Scientist: The target is a bacterial DUF2442 domain-containing protein, with this sequence: MVKVISADPVENYKLKVVLSSGKQGIFDVAPYLDRGVFHELKDHDYFRRVKVAFGGVIWPHEQDFSADTIEFELREEVPSSTCKTSAA

The starting design is an 85-residue minibinder: SSLHEEIIEEVREAFETAIAIAKRRYPEESLEFQQEKGLEILERLLSGLEERVRERAAEIFIVSFHMSLETRKRLVRRGLEELLQ

Here is the predicted structure of the unmutated complex.
């Protein structure tokens, strides 16, 4: 079962996430901000209080995204490695 | 009370069953589509419970569909305990 290893808040209501599968990328929280309890995440200081818990992420007032939800929506980033062996 | 505990556990089990079925049947559909289908399944699973319990459970299900198991379990307990007092 996939789990969130790390989640770092970045600009524009996004989380930079690394999953236990090795997959990593951006999870966009913005689509959820108009949905009930998630409205509180619009506060930038509060948004930054995210923590990894229960295999997913949680904020102090129980805004929670499961690992499955995050993986399903994750916008995978290509690792920034530019180390190519073109000189071979 | 143990009757309230039985209702809470019945609802918790129904939640996880409905979520698992919706995700397995519609793995390529949107999360919103899966949530709507999960709610339909939940309504059938809880048809034997009184209406106010079914209505509160539906509200909790919608908000908690995207959440972890542990947080859903807590929300179900809190929401039903408030209702059943």
């Amino acid at each position: 079962m996939v789990k969130v290893i790390s989640a770092d808040p970045v600009e524009n209501y996004k989380l930079k996430v690394v999953l236990s599968s090795g997959k990593q990328g951006i999870f966009d929280v913005a689509p959820y901000l108009d949905r009930g309890v998630f409205h509180e995440l619009k506060d930038h200081d509060y948004f930054r209080r995210v923590k990894v818990a229960f295999g997913g992420v949680i904020w102090p007032h129980e805004q929670d995204f499961s690992a499955d939800t995050i993986e399903f929506e994750l916008r995978e980033e290509v690792p920034s490695s530019t180390c190519k062996t073109s000189a071979a | 009370s143990s009757l309230h505990e039985e209702i809470i556990e019945e609802v918790r089990e129904a939640f996880e069953t409905a979520i698992a079925i919706a995700k397995r049947r519609y793995p390529e559909e949107s999360l919103e589509f899966q949530q709507e289908k999960g709610l339909e399944i939940l309504e059938r699973l809880l048809s034997g419970l009184e209406e106010r319990v079914r209505e509160r459970a539906a509200e909790i299900f919608i908000v908690s569909f995207h959440m972890s198991l542990e947080t859903r379990k807590r929300l179900v307990r809190r929401g039903l305990e408030e209702l059943l007092q």

What is the site like?

Colleague: It combines hydrophobic target residues, including Y32, V37, F38, F54 and F72, with acidic E62 and D64 on a strand and basic R35 on a loop. All structures and binding effects here are computed, with no experimental test.

Scientist: Binder T71, in helix 4, rests against target D64 and hydrogen-bonds to it. What does T71→N do?

Colleague: It is predicted to be very harmful, leaving no reliable binding arrangement. Asparagine can also donate hydrogen bonds, so threonine's particular shape and reach probably matter.

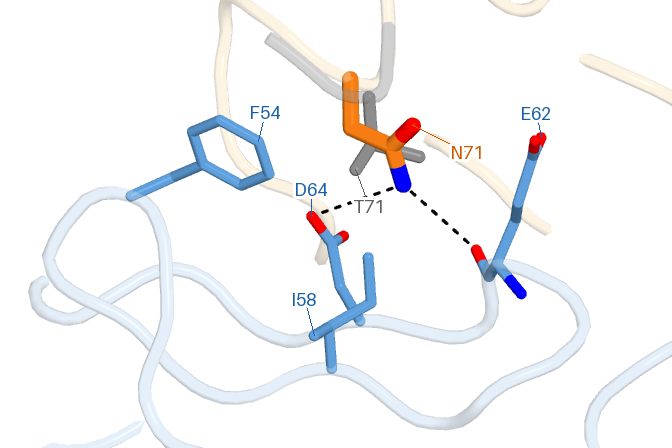
T71→N near target E62 and D64, with the old side chain gray, the new one orange and target residues blue. Each close-up shows one of several predicted models, with close polar atoms joined by dashes; the text goes by what most predictions agree on, which may be fewer bonds.

Scientist: Binder M67 lies against target F38 and D64, and binder E70 against target F54. What about M67→K/E70→I?

Colleague: That variant is far less likely to bind, by the model, and cannot be placed reliably. A charge beside target F38 may be costly, but neither mutation is isolated.

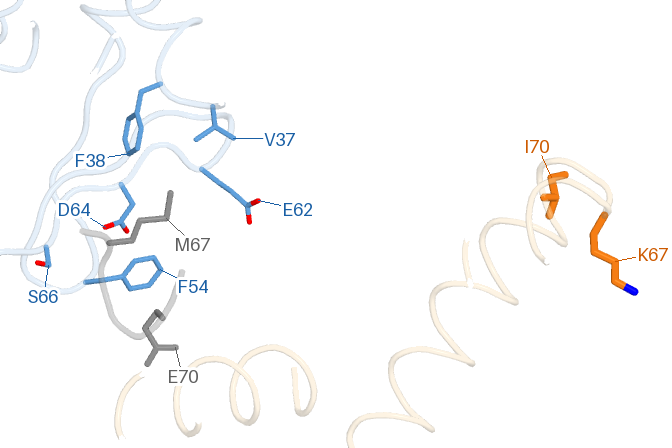
M67→K/E70→I overlaid on the earlier pose, near target F38, F54 and D64.

Scientist: And H66→Q/S68→N? Binder H66 touches target Y32 and T69 and hydrogen-bonds to R35, while binder S68 hydrogen-bonds to target D64.

Colleague: The pair is computed to be strongly unfavorable, with no dependable complex. Losing the ring or lengthening the small serine could each spoil the fit.

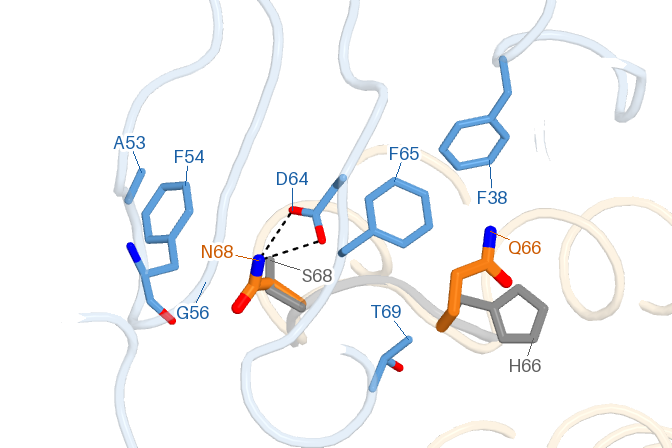
H66→Q/S68→N near target F38, D64, F65 and T69.

Scientist: Binder L75, in helix 4, only grazes target E62. How does L75→H fare?

Colleague: It is predicted to improve binding and gives us a new working design. H75 meets target V37 and hydrogen-bonds to the E62 backbone, while binder T71 gains contact with that glutamate. Histidine probably suits this spot by combining packing with a polar bond that leucine's side chain cannot make.

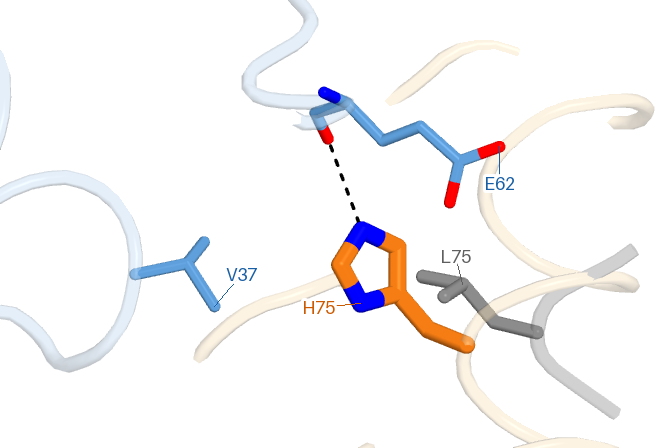
L75→H beside target V37 and E62.

Scientist: What about H66→F, in helix 3, where histidine touches target Y32 and T69 and bonds to R35?

Colleague: This is predicted to be very helpful, and it joins the working design. The hydrogen bond to target R35 goes, but F66 nestles against target Y32, R35, F65 and T69, keeping the backbone hydrogen bonds to target S66 and T69. Broader nonpolar packing apparently outweighs the lost bond.

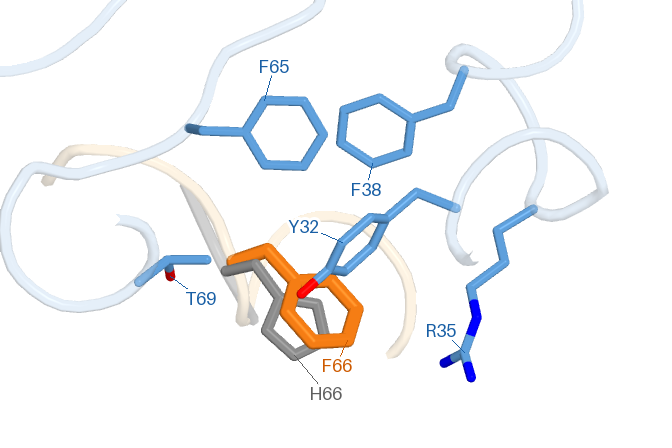
H66→F among target Y32, R35, F65 and T69.

Scientist: What happens with M67→W/E70→Q, at the residues meeting target F38 and D64, and F54, respectively?

Colleague: It is predicted to impair binding severely, and the binder's placement becomes uncertain. Tryptophan may be too bulky for this loop position, though the glutamine could contribute.

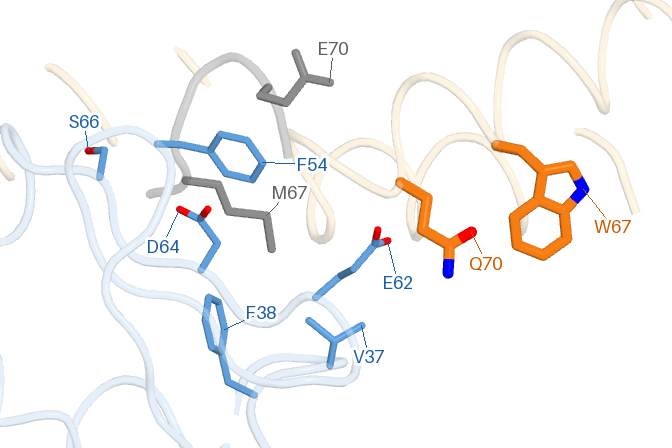
M67→W/E70→Q overlaid on the earlier pose, near target F38, F54 and D64.

Scientist: Binder L31, in helix 2, leans on target T69, F72 and E73. And L31→E?

Colleague: The mutation is computed to be highly unfavorable. E31 still touches target T69 and F72, even hydrogen-bonding to T69, but sits near the negative target D68, so repulsion is a likely cause. Binder T71 also loses its packing with target E62, and binder H75 its bond to that backbone.

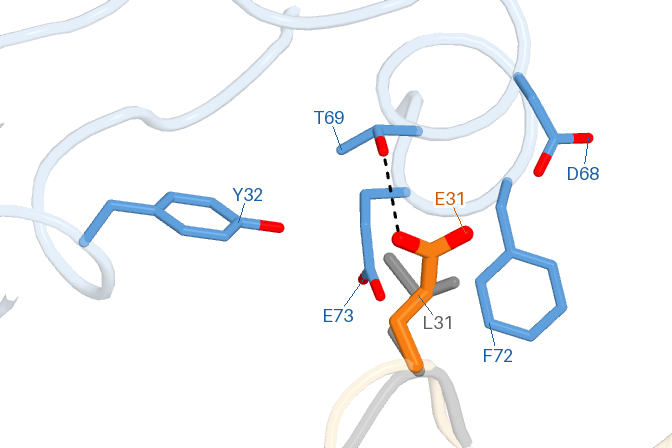
L31→E near target D68, T69, F72 and E73.

Scientist: Binder S30 skims target F72, and binder F66 contacts target Y32, R35, F65 and T69. What does S30→D/F66→H do?

Colleague: By the model, it is much less likely to bind. D30 settles against target F72, while H66 regains the hydrogen bond to target R35 but stops packing against R35 and F65. That reverses an earlier gain and plausibly explains the drop, although D30 may share responsibility.

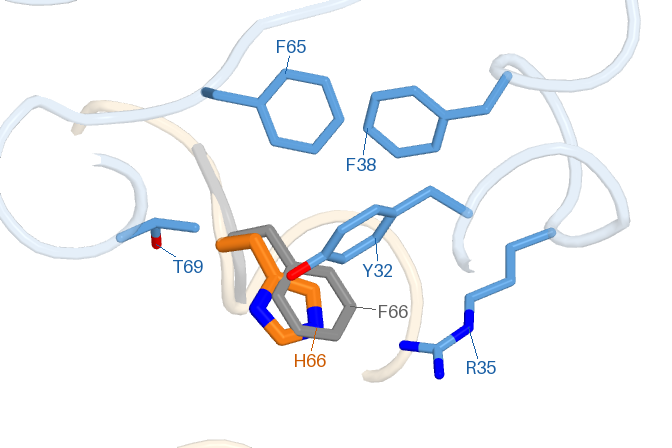
F66→H among target Y32, R35, F65 and T69.

Scientist: Neither binder E32 nor I62 touches the target consistently. What about E32→D/I62→K?

Colleague: Together they are predicted to be helpful, and both enter the working design. D32 forms a salt bridge with target R35, while K62 makes no lasting contact. The shorter acid may position its charge better, but the benefit cannot be assigned to it alone.

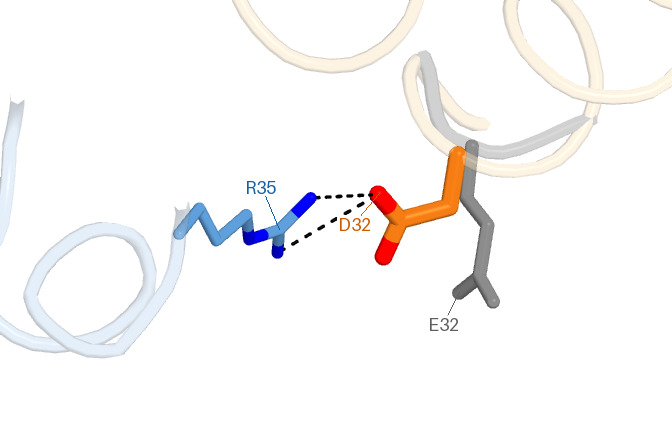
E32→D beside target R35.

Scientist: How about S30→P/M67→Y? The serine brushes target F72, and the methionine lies on target F38 and D64.

Colleague: This variant is predicted to be very harmful. Both replacements keep those contacts, and binder H75 gains a hydrogen bond to target E62. However, binder V63 loses target F38, and binder F66 loses target R35 and F65. The rigid tyrosine may displace its neighbors, or proline may reshape its loop.

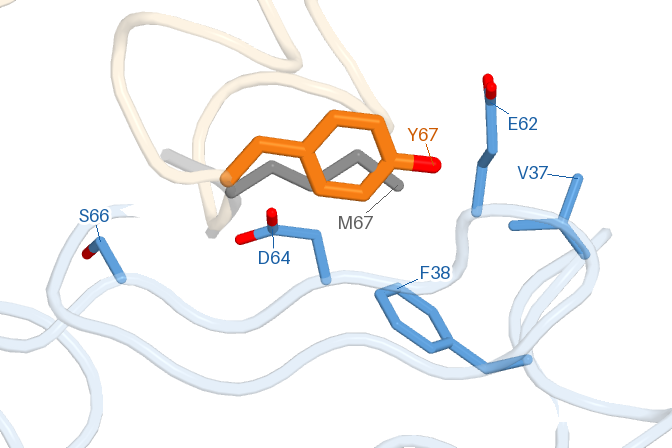
M67→Y near target V37, F38 and D64.

Scientist: And L31→K/F66→E? The leucine covers target T69, F72 and E73, and the phenylalanine target Y32, R35, F65 and T69.

Colleague: It is computed to be strongly unfavorable. K31 retains only target F72. E66 keeps the backbone bonds, and touches and hydrogen-bonds to target T69, but loses the ring's other partners. Binder V63 also leaves target F38. Charged side chains seem poor substitutes for this hydrophobic packing.

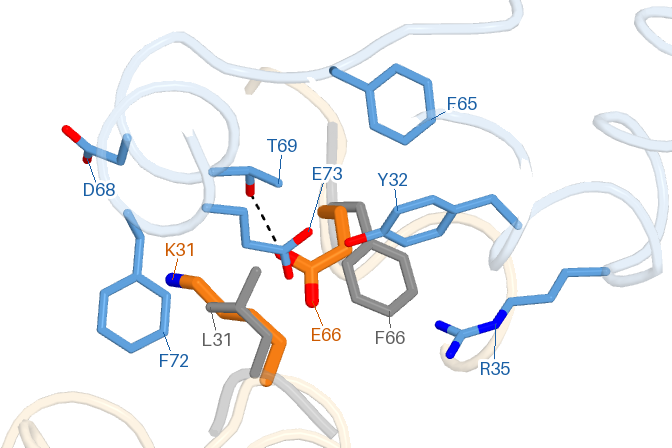
L31→K/F66→E near target Y32, R35, F65, T69 and F72.

Scientist: Binder E29, in a loop, hardly reaches target F72. What does E29→D do?

Colleague: It is predicted to be harmless, with no real gain, so the working design keeps E29. Aspartate makes the same marginal contact, suggesting that the acid's length matters little here.

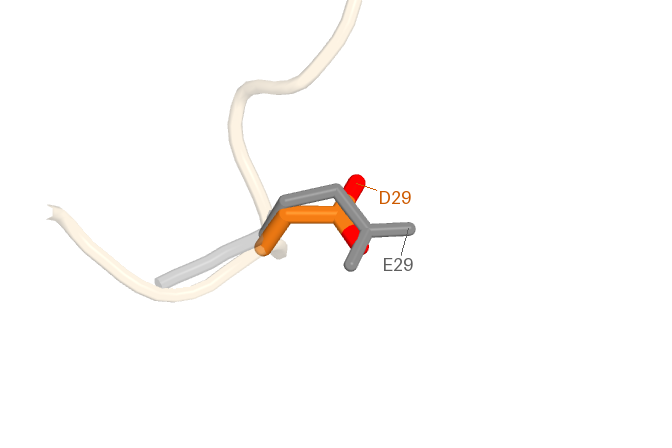
E29→D, with no target residue close enough to draw.

Scientist: What about F66→Y/R78→P? The ring sits among target Y32, R35, F65 and T69, and the arginine forms a salt bridge with target E62.

Colleague: The pair is predicted to impair binding greatly, and no trustworthy arrangement emerges. Proline removes the charge and may distort helix 4, while tyrosine's hydroxyl might crowd the site. Their separate effects are unknown.

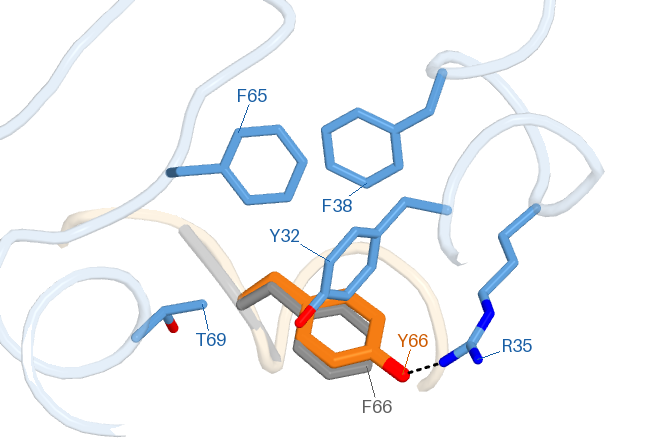
F66→Y among target Y32, R35, F65 and T69.

Scientist: Binder D32 has its salt bridge with target R35. How does D32→Y fare?

Colleague: The variant is less likely to bind, by the model. Tyrosine rests against target R35 without pairing charges, binder F66 loses target R35 and F65, and binder V63 loses target F38. The salt bridge may help hold the arginine where the phenylalanine can meet it.

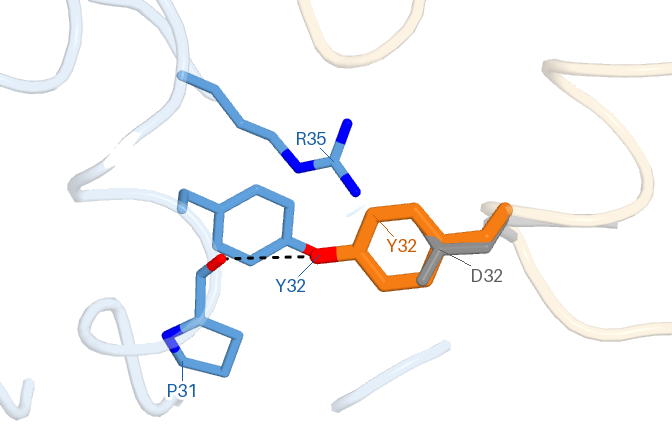
Binder D32→Y near target P31, Y32 and R35.

Scientist: And S30→D/E70→L, where the serine grazes target F72 and the glutamate lies against target F54?

Colleague: This is predicted to be very harmful. There is no reliable complex, so contacts cannot explain why. Both variants containing D30 fare badly, as do all those replacing binder E70, but each carries a second mutation.

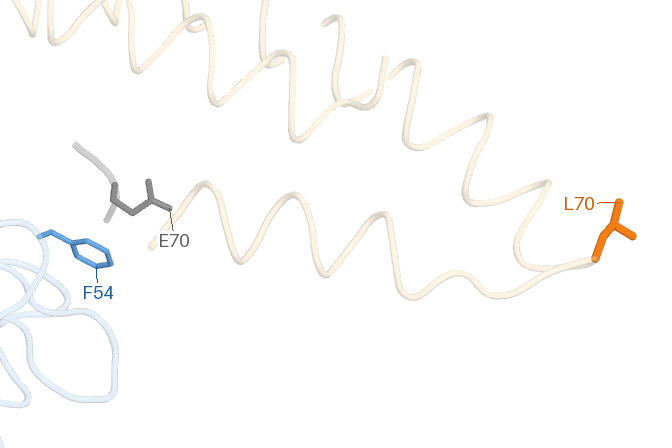
E70→L overlaid on the earlier pose, beside target F54.

Scientist: What does F66→G do, given the ring's contacts with target Y32, R35, F65 and T69?

Colleague: Glycine is computed to be highly unfavorable. The backbone hydrogen bonds survive, but the ring's packing vanishes and binder L31 loses target T69. Those bonds alone appear insufficient.

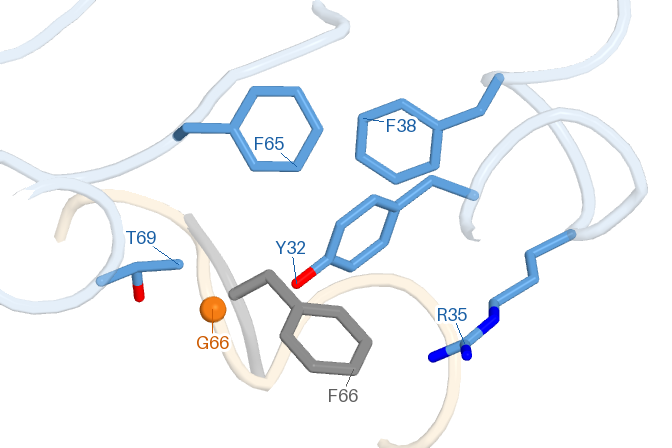
F66→G among target Y32, R35, F65 and T69.

Scientist: And F66→H by itself, starting from those same contacts?

Colleague: It is predicted to impair binding. H66 keeps target Y32, T69 and the backbone bonds, but neither reaches target F65 nor engages R35, and binder V63 loses target F38. The smaller, more polar ring probably fills the space less well. The penalty is milder than for S30→D/F66→H, though the working designs differ.

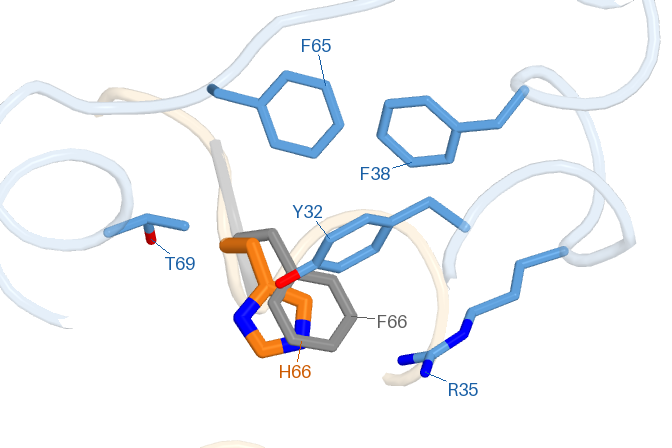
F66→H near target Y32, R35, F38 and F65.

Scientist: Which design comes out best overall?

Colleague: The one carrying E32→D/I62→K/H66→F/L75→H, which by the model is far more likely to bind than the start and has a confidently predicted interface. Its sequence is: SSLHEEIIEEVREAFETAIAIAKRRYPEESLDFQQEKGLEILERLLSGLEERVRERAAEIFKVSFFMSLETRKRHVRRGLEELLQ

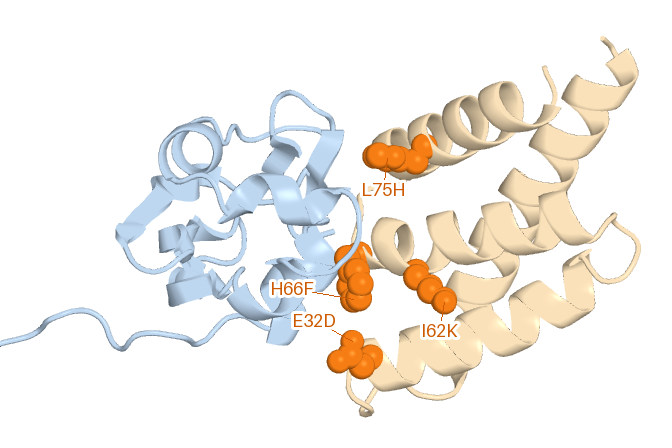
The final complex, with the target pale blue, the binder pale orange and side chains that differ from the start as orange spheres.

Scientist: So what does this target want from a binder?

Colleague: The predictions favor hydrophobic packing bordered by well-placed polar contacts. On the binder, that means phenylalanine at 66 against target Y32, R35, F65 and T69, and leucine at 31 against target T69, F72 and E73. They also favor aspartate at 32 for target R35, threonine at 71 for target D64, and histidine at 75 for target V37 and the E62 backbone.

Binder M67, S68 and E70 look worth keeping, although that evidence comes only from paired mutations, and binder R74 and R78 complement the charge of target E62. The predictions argue against an acid at binder position 31, a smaller or charged residue at 66, asparagine at 71 and, more tentatively, a bulky ring or a charge at 67.